The target is the ribonuclease P protein component from Chloroflexota.

Target sequence: MIAVRSSVRRRYRLRSKDRFQQVRRQGRSYKHRLVILVTLPNDLPYSRFGFTASRRIGNAVKRNRARRLMREAVRLRLGDIKPGWDAVFIARKPIVDATFHEVRAACEALLTQADLLQHPDPNAISPRSP

Starting nanobody, numbered sequentially along the chain: QVQLQESGGGLVQPGGSLRLSCAASGSGYTIYEVGWYRQDPGKGRELVALITSGGSTGYAGSVKGRFTISRDNAKNTVYLEMSSLKPEDTAVYYCNAAATDRRGDDYEFWGQGTQVTVSS

Modelled complex:
Amino acid sequence: MIAVRSSVRRRYRLRSKDRFQQVRRQGRSYKHRLVILVTLPNDLPYSRFGFTASRRIGNAVKRNRARRLMREAVRLRLGDIKPGWDAVFIARKPIVDATFHEVRAACEALLTQADLLQHPDPNAISPRSP
Amino acid sequence: QVQLQESGGGLVQPGGSLRLSCAASGSGYTIYEVGWYRQDPGKGRELVALITSGGSTGYAGSVKGRFTISRDNAKNTVYLEMSSLKPEDTAVYYCNAAATDRRGDDYEFWGQGTQVTVSS
Repeated sequence: MIAVRSSVRRRYRLRSKDRFQQVRRQGRSYKHRLVILVTLPNDLPYSRFGFTASRRIGNAVKRNRARRLMREAVRLRLGDIKPGWDAVFIARKPIVDATFHEVRAACEALLTQADLLQHPDPNAISPRSP
Repeated sequence: QVQLQESGGGLVQPGGSLRLSCAASGSGYTIYEVGWYRQDPGKGRELVALITSGGSTGYAGSVKGRFTISRDNAKNTVYLEMSSLKPEDTAVYYCNAAATDRRGDDYEFWGQGTQVTVSS
């Protein structure tokens, strides 16, 4: 089998502007100094993730960096995140001075608070990579 | 590379049951999700069920309560238990693994598919 660049990551993106706003209005919020997480159940077999940074955090370069760091943090834990949720990560101004390690820790703490982060089950793990 | 080998398809009467298996082998990647998809002729593949590396499961609405996805890590195998099968479940079923390589780049791997036919 030849490796194919995954489209699975695209499926995990929350793209609808209306759904973004619905999640922000109706979802449950969890706060960290660097990031706010808002979650709302969906009826899909998978979760979807959105990342936003308002003009209040800085210029376009800073906003793009903030979104990229949050997206990468979620990507590293994608296999541990429960299906069935729409989750919006909102950058807060202190993120502009944060390292990736700090952003990752913030996102993981928020996912844990929201009960969306699952511990790997040693007996239930799919094939491992060395 | 990751190789996926599906088995367990066949012909079954409505109301019957089948268990599909997807055995994974290979190295160089960390799998974070395995999914079963199905495909009608001339259409795209529909995600039916998935299981994450953490063991969480999700299902399409059309199969909830009838299909169960599970995993046996000792055998590197993911199962799809299908019960109360209906003619509309007839399709080629594909196993898919989403994984990252050591650089963190994202890939997916497909099995070759197994036919499930539900007919009286």

All structures here are computer models, and the effects on binding are predicted from them, not measured.

## Step 1: Position 98

Swapping the nanobody's alanine 98 to aspartate makes the modelled interaction far weaker, so the starting design remains the baseline. Ala98, in CDR3, rests against target Val8, while the variant has no reliable placement. A charge beside that hydrophobic side chain may be costly in these surroundings.

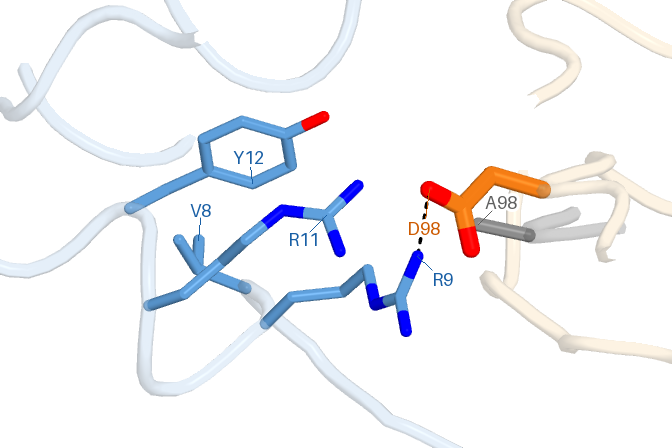
Alanine 98 to aspartate, with the old side chain in gray, the new one in orange, and target Val8, Arg9, Arg11 and Tyr12 in blue. Dashes in these pictures mark polar contacts in a single prediction; the discussion ignores those that don't recur across predictions.

## Step 2: Position 58

With glycine 58 to tyrosine in CDR2, the design is predicted to bind much worse. Gly58 only grazes target Pro45 and Pro83. No convincing complex emerges with tyrosine, perhaps because the ring has too little room.

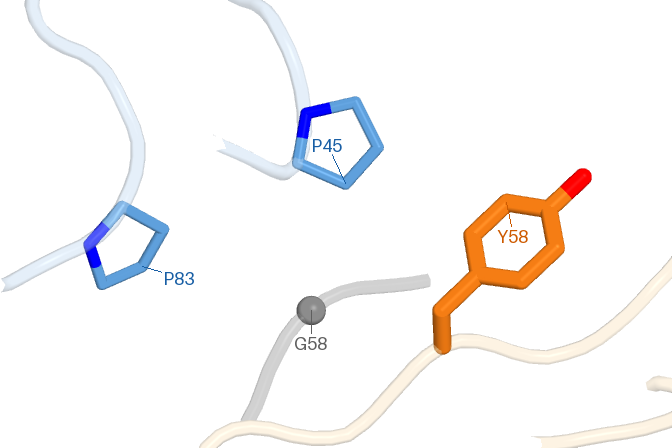
Glycine 58 to tyrosine, beside target Pro45 and Pro83.

## Step 3: Positions 106, 107 and 108

Three CDR3 swaps, aspartate 106 to glycine, tyrosine 107 to tryptophan and glutamate 108 to serine, are expected to reduce affinity sharply. In the baseline, Asp106 and Glu108 pair backbone to backbone with target Ser6 and Val4. Asp106 also forms a salt bridge with target Arg9, and Tyr107 lies along target Ala3 to Arg5. The variant's placement is uncertain, and no single swap can be blamed.

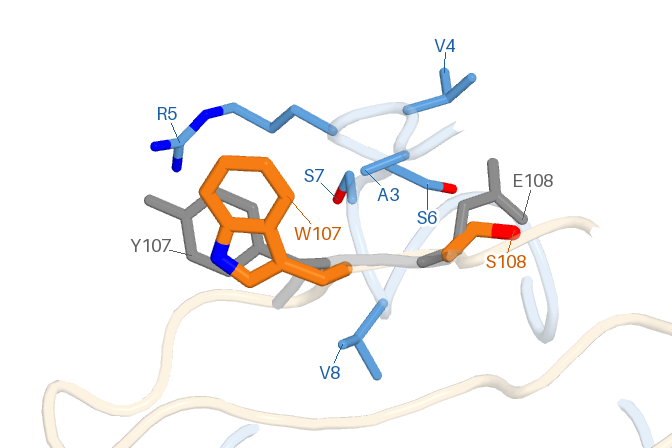
Glutamate 108 to serine and tyrosine 107 to tryptophan, along target Ala3 to Val8.

## Step 4: Position 108

Changing glutamate 108 to phenylalanine greatly weakens the modelled interaction. Besides its backbone pairing, Glu108 hydrogen bonds to both the side chain and backbone of target Ser7. A phenyl ring has no polar atoms for such bonds, which may explain why the variant finds no dependable fit.

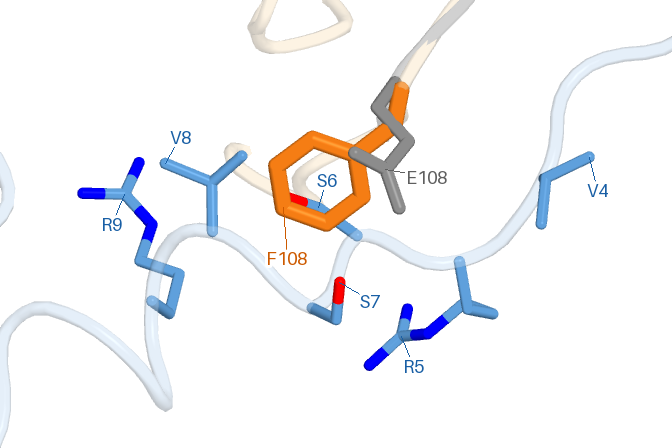
Glutamate 108 to phenylalanine, overlaid on the baseline pose, with target Val4 to Arg9.

## Step 5: Position 98

The design with alanine 98 to leucine is predicted to bind worse. Leu98 gives up the packing against target Val8 and only brushes Arg11 and Tyr12. Binder Tyr32 and Tyr107 lose contact with target Arg9 and Val4 respectively, though Asp106 gains a salt bridge to target Arg75. The extra bulk seems to shift the interface.

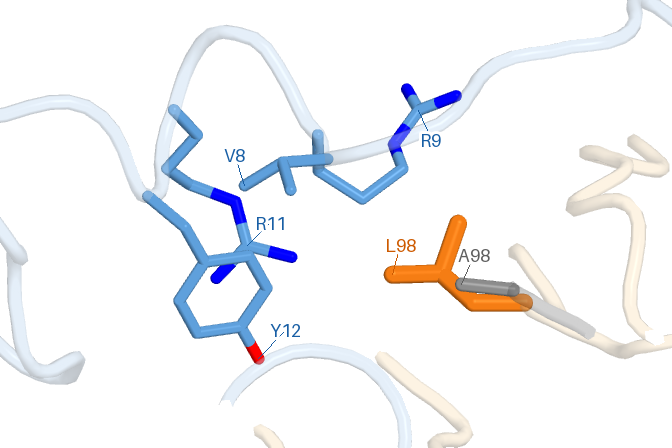
Alanine 98 to leucine, near target Val8, Arg9, Arg11 and Tyr12.

## Step 6: Positions 100 and 108

Together, threonine 100 to proline and glutamate 108 to lysine are expected to reduce affinity greatly. Thr100 has only a marginal contact with target Arg9, while Glu108 holds target Val4 and Ser7. The variant cannot be placed reliably. Proline could distort CDR3, and lysine could be repelled by the target's arginine-rich N-terminus.

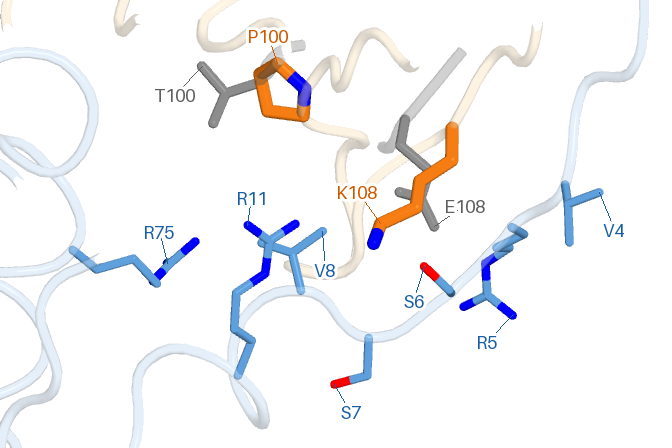
Glutamate 108 to lysine and threonine 100 to proline, with target Val4 to Val8, Arg11 and Arg75.

## Step 7: Position 32

After tyrosine 32 to isoleucine in CDR1, the modelled interaction gets much weaker. Tyr32 leans on target Val8 and Arg9, and no clear binding mode survives the swap. A compact, branched side chain probably cannot replace the ring's reach and flat surface.

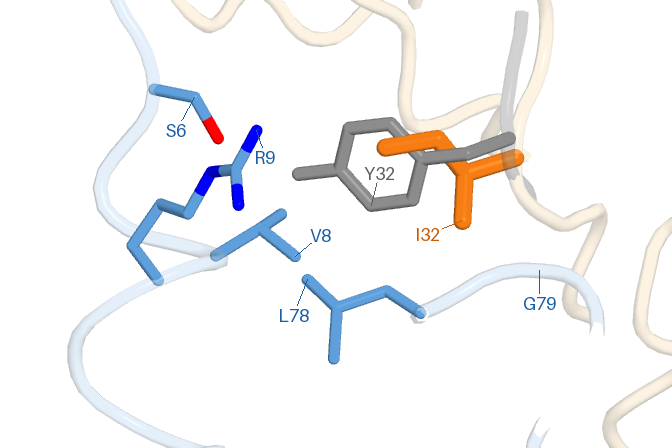
Tyrosine 32 to isoleucine, near target Val8, Arg9, Leu78 and Gly79.

## Step 8: Positions 32, 58 and 104

This step combines tyrosine 32 to arginine, glycine 58 to asparagine and glycine 104 to phenylalanine, and the result is predicted to bind far worse. Of the original residues, only Tyr32 sits firmly on the target. Putting a positive charge there, next to target Arg9, is a plausible cause, but the complex is uncertain and either glycine swap could contribute.

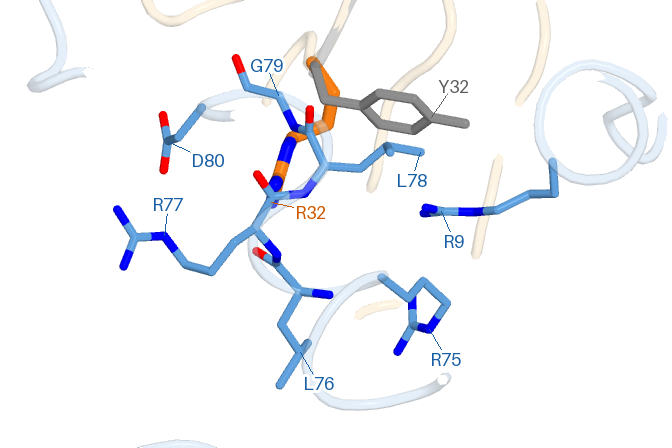
Tyrosine 32 to arginine, overlaid on the baseline pose, with target Arg9 and Arg75 to Asp80.

## Step 9: Position 106

Aspartate 106 to arginine is expected to reduce affinity. The backbone bond to target Ser6 survives, but the salt bridge to Arg9 goes. Arg106 instead lies against target Arg75 and bonds to its backbone, bringing like charges together, which is probably unfavorable. Binder Thr52 also leaves target Gly79, and new framework salt bridges do not make up the difference.

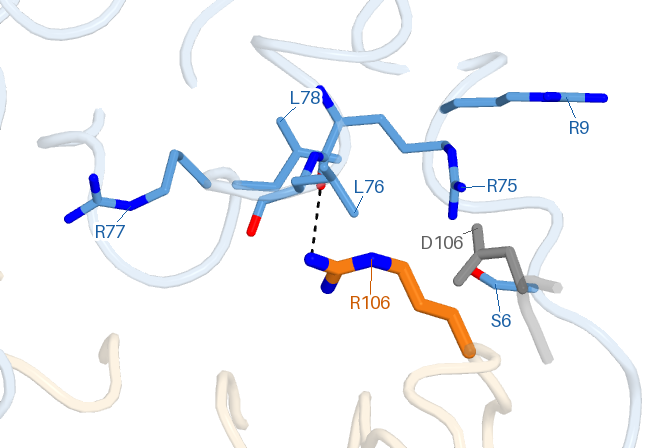
Aspartate 106 to arginine, with target Ser6, Arg9 and Arg75.

## Step 10: Positions 33 and 57

Pairing glutamate 33 to lysine with threonine 57 to phenylalanine leaves the modelled interaction far weaker. Glu33 in CDR1 forms a salt bridge with target Arg11 and a hydrogen bond with Tyr12, whereas Thr57 in CDR2 just skims target Pro83. Charge reversal is the likelier culprit, though there is no trustworthy structure of the variant to check.

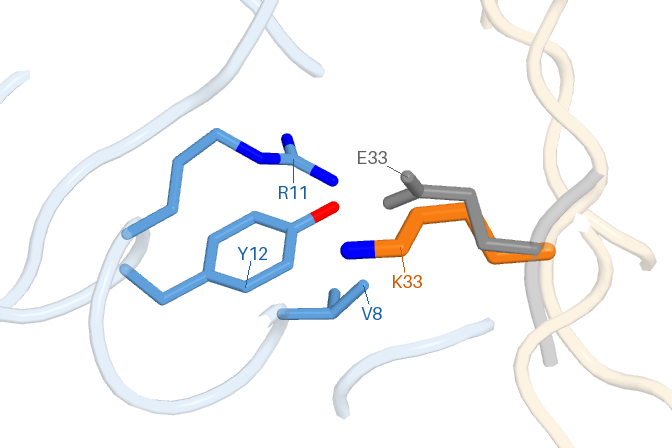
Glutamate 33 to lysine, overlaid on the baseline pose, with target Val8, Arg11 and Tyr12.

## Step 11: Positions 53 and 55

With serine 53 to methionine and glycine 55 to alanine in CDR2, the nanobody is predicted to bind worse. Neither Ser53 nor Met53 engages the target steadily, and position 55 trades a glancing contact with target Gln118 for others at Pro120 and Asp121. Binder Tyr32 slips off target Arg9, but these small changes do not clearly explain the result.

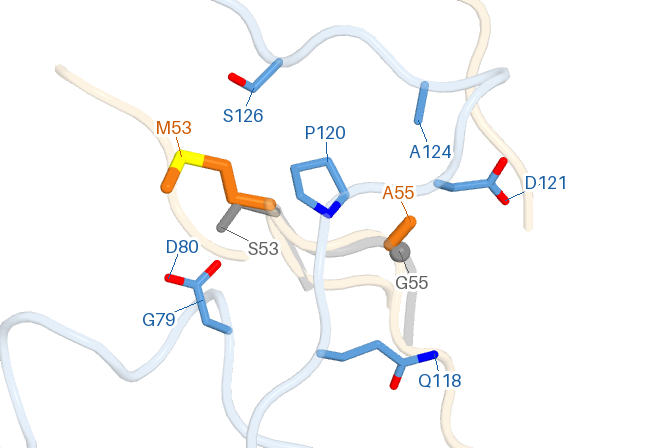
Glycine 55 to alanine and serine 53 to methionine, with target Gly79, Gln118, Pro120 and Asp121.

## Step 12: Positions 33 and 50

Glutamate 33 to glutamine and leucine 50 to aspartate are together expected to reduce affinity steeply. The first removes the charge facing target Arg11, and the second puts a charge where CDR2 meets the ring of target Tyr46. No well-defined complex results, and the two effects cannot be separated.

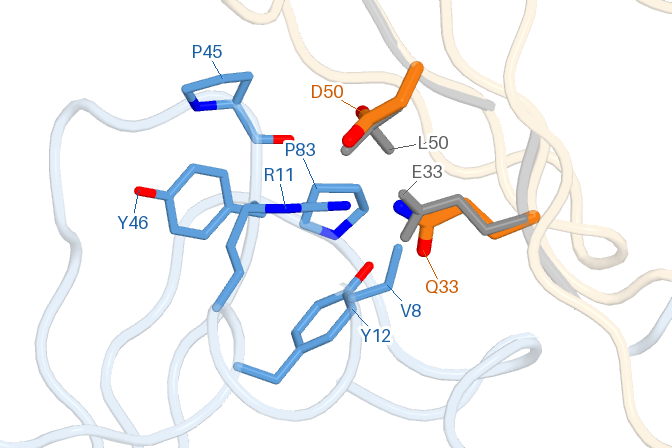
Leucine 50 to aspartate and glutamate 33 to glutamine, overlaid on the baseline pose, with target Arg11, Tyr12 and Tyr46.

## Step 13: Position 50

On its own, leucine 50 to threonine makes the modelled interaction much weaker. Threonine is shorter and more polar, so it probably cannot cover target Tyr46 as leucine does, and the variant has no settled position. The baseline is still the starting design.

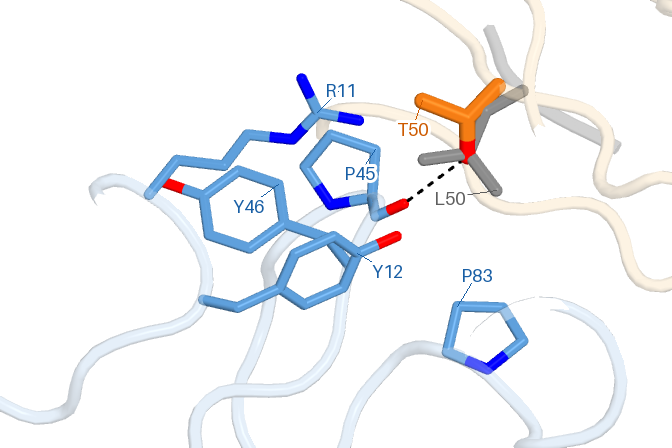
Leucine 50 to threonine, near target Pro45, Tyr46 and Pro83.

## Step 14: Position 54

With glycine 54 to alanine in CDR2, the design is predicted to bind better and becomes the baseline. Gly54 makes only faint contacts, whereas Ala54 forms a backbone-to-backbone hydrogen bond with target Gly79 and nestles against Gln118. The methyl group may steady the loop while adding contact surface. Binder Tyr32 loses target Arg9 here too, so that contact appears dispensable.

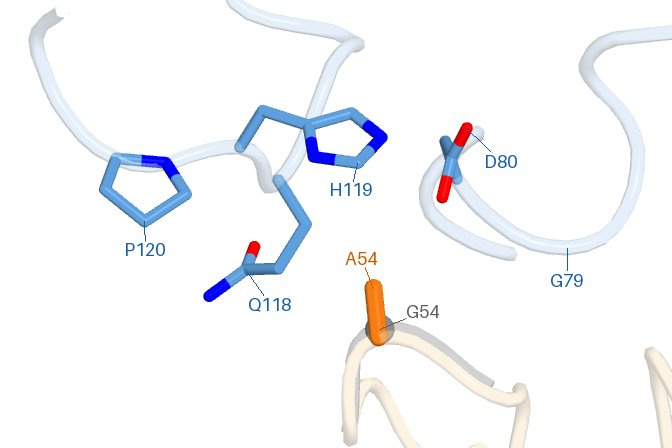
Glycine 54 to alanine, with target Gly79, Asp80 and Gln118 to Pro120.

## Step 15: Positions 53 and 105

Serine 53 to alanine and aspartate 105 to glutamate are expected to enhance affinity, and both join the baseline. Ser53, which by now hydrogen bonds to the backbone of target Gly79, gives way to an alanine that bonds through its own backbone and fits against that residue. In CDR3, Asp105 scarcely reaches target Arg9, while the longer Glu105 forms a salt bridge with target Arg5. Either swap or both could account for the gain.

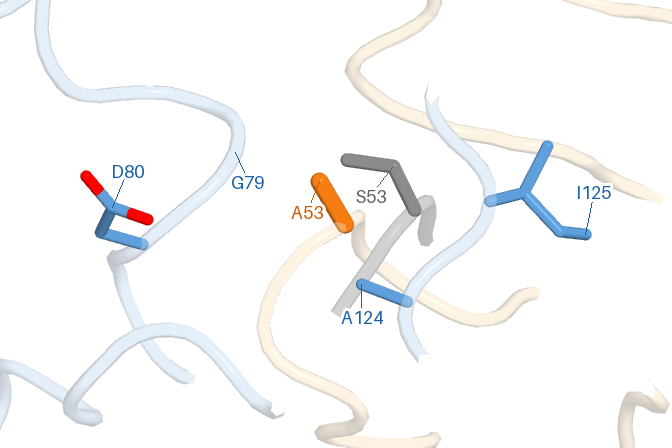
Serine 53 to alanine, with target Gly79, Asp80, Ala124 and Ile125.

## Step 16: Positions 32, 33 and 98

With tyrosine 32 to tryptophan, glutamate 33 to asparagine and alanine 98 to aspartate, the modelled interaction gets stronger, and all three are carried forward. Trp32 keeps the tyrosine's contacts with target Val8 and Leu78, drops Gly79, and extends to Tyr12, Pro127 and Arg128. Asn33 loses the salt bridge to target Arg11, but retains the bond to Tyr12 and adds one to the Leu78 backbone. Asp98 stays against target Val8, takes over the Arg11 salt bridge and bonds to Tyr12. Elsewhere, binder Asn96 and Thr100 gain hydrogen bonds to target Arg11 and Arg128, while Leu50 leaves target Tyr46 and Pro83.

Asp98 alone is strongly unfavorable in step 1. One reading is that acids at both 33 and 98 crowd negative charge around target Arg11, and that neutralizing 33 makes room for 98. The tryptophan's share is not isolated, so this remains an inference.

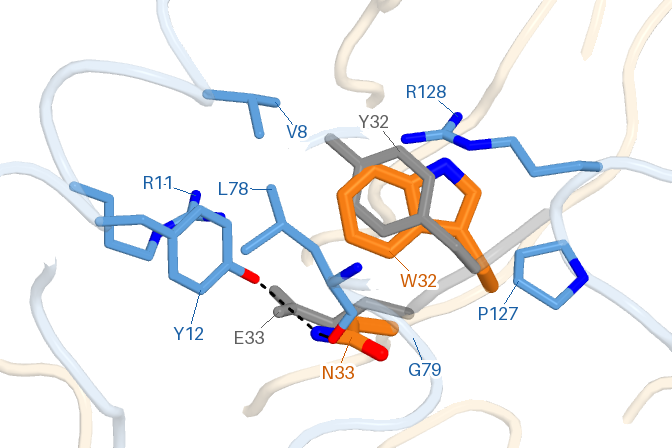
Tyrosine 32 to tryptophan and glutamate 33 to asparagine, with target Val8, Arg11, Tyr12, Leu78, Pro127 and Arg128.

## Step 17: Positions 29, 103 and 109

Tyrosine 29 to phenylalanine, arginine 103 to glycine and phenylalanine 109 to leucine leave predicted binding about the same, and are not kept. Positions 29 in CDR1 and 103 in CDR3 make no lasting target contact before or after, and Leu109 covers target Ala3 as Phe109 does. A new backbone bond from binder Trp110 to target Ile2 comes with the loss of one from Gly104 to target Arg75.

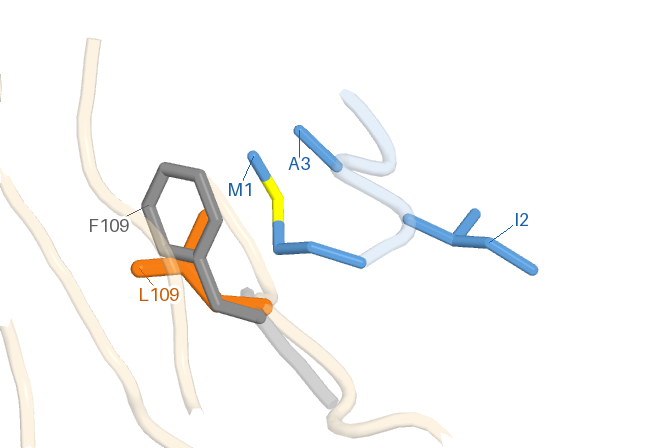
Phenylalanine 109 to leucine, beside target Met1, Ile2 and Ala3.

## Step 18: Position 106

The swap of aspartate 106 to glutamate is expected to reduce affinity, so the baseline stands. Asp106 pairs with the backbone of target Ser6 and bridges to both Arg75 and Arg128. Glu106 keeps target Arg75 and meets Val8, but loses Ser6 and Arg128. Hydrogen bonds from binder Tyr37, Thr100 and Gly104 also disappear. Since the charge is unchanged, side-chain length seems to matter.

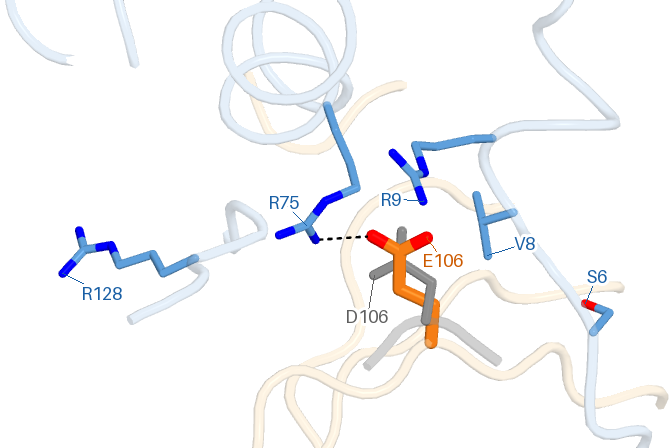
Aspartate 106 to glutamate, with target Ser6, Val8, Arg75 and Arg128.

## What the predictions favor

The best design comes from step 16 and is predicted to bind far better than the start. Its new residues are Trp32, Asn33, Ala53, Ala54, Asp98 and Glu105.

Final sequence: QVQLQESGGGLVQPGGSLRLSCAASGSGYTIWNVGWYRQDPGKGRELVALITAAGSTGYAGSVKGRFTISRDNAKNTVYLEMSSLKPEDTAVYYCNADATDRRGEDYEFWGQGTQVTVSS

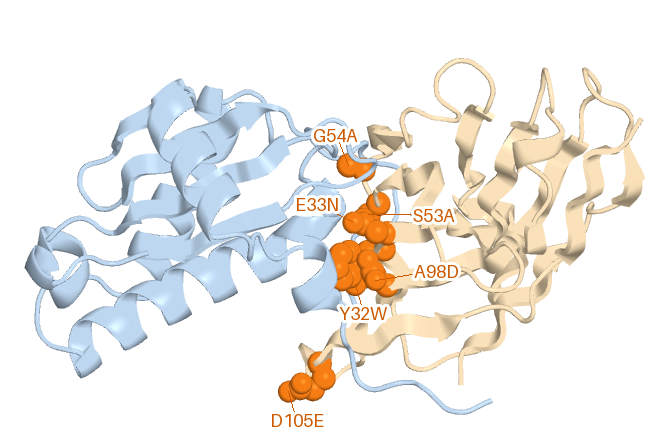
The whole final complex, with the target in pale blue, the binder in pale orange and side chains that differ from the start as orange spheres.

The predictions favor an acidic CDR3 that pairs with the target's N-terminal backbone and meets its arginines. Binder Asp98 and Glu108 face target Arg11, Glu105 faces target Arg5, and the short Asp106 links target Arg75 and Arg128. In CDR1 they favor a large aromatic at 32, against target Val8 and Leu78, and a neutral hydrogen-bonding residue at 33 when 98 is acidic. In CDR2, alanines at 53 and 54 suit a close backbone approach to target Gly79.

The models argue against arginine or glutamate at binder position 106, phenylalanine at 108, isoleucine at 32, leucine at 98, tyrosine at 58, and adding Asp98 on its own. Leu50 is safest left alone, although its contact with target Tyr46 is absent from the final model. Every variant that adds a positive side chain near the target's arginines is predicted to bind worse, though most of them carry other swaps too.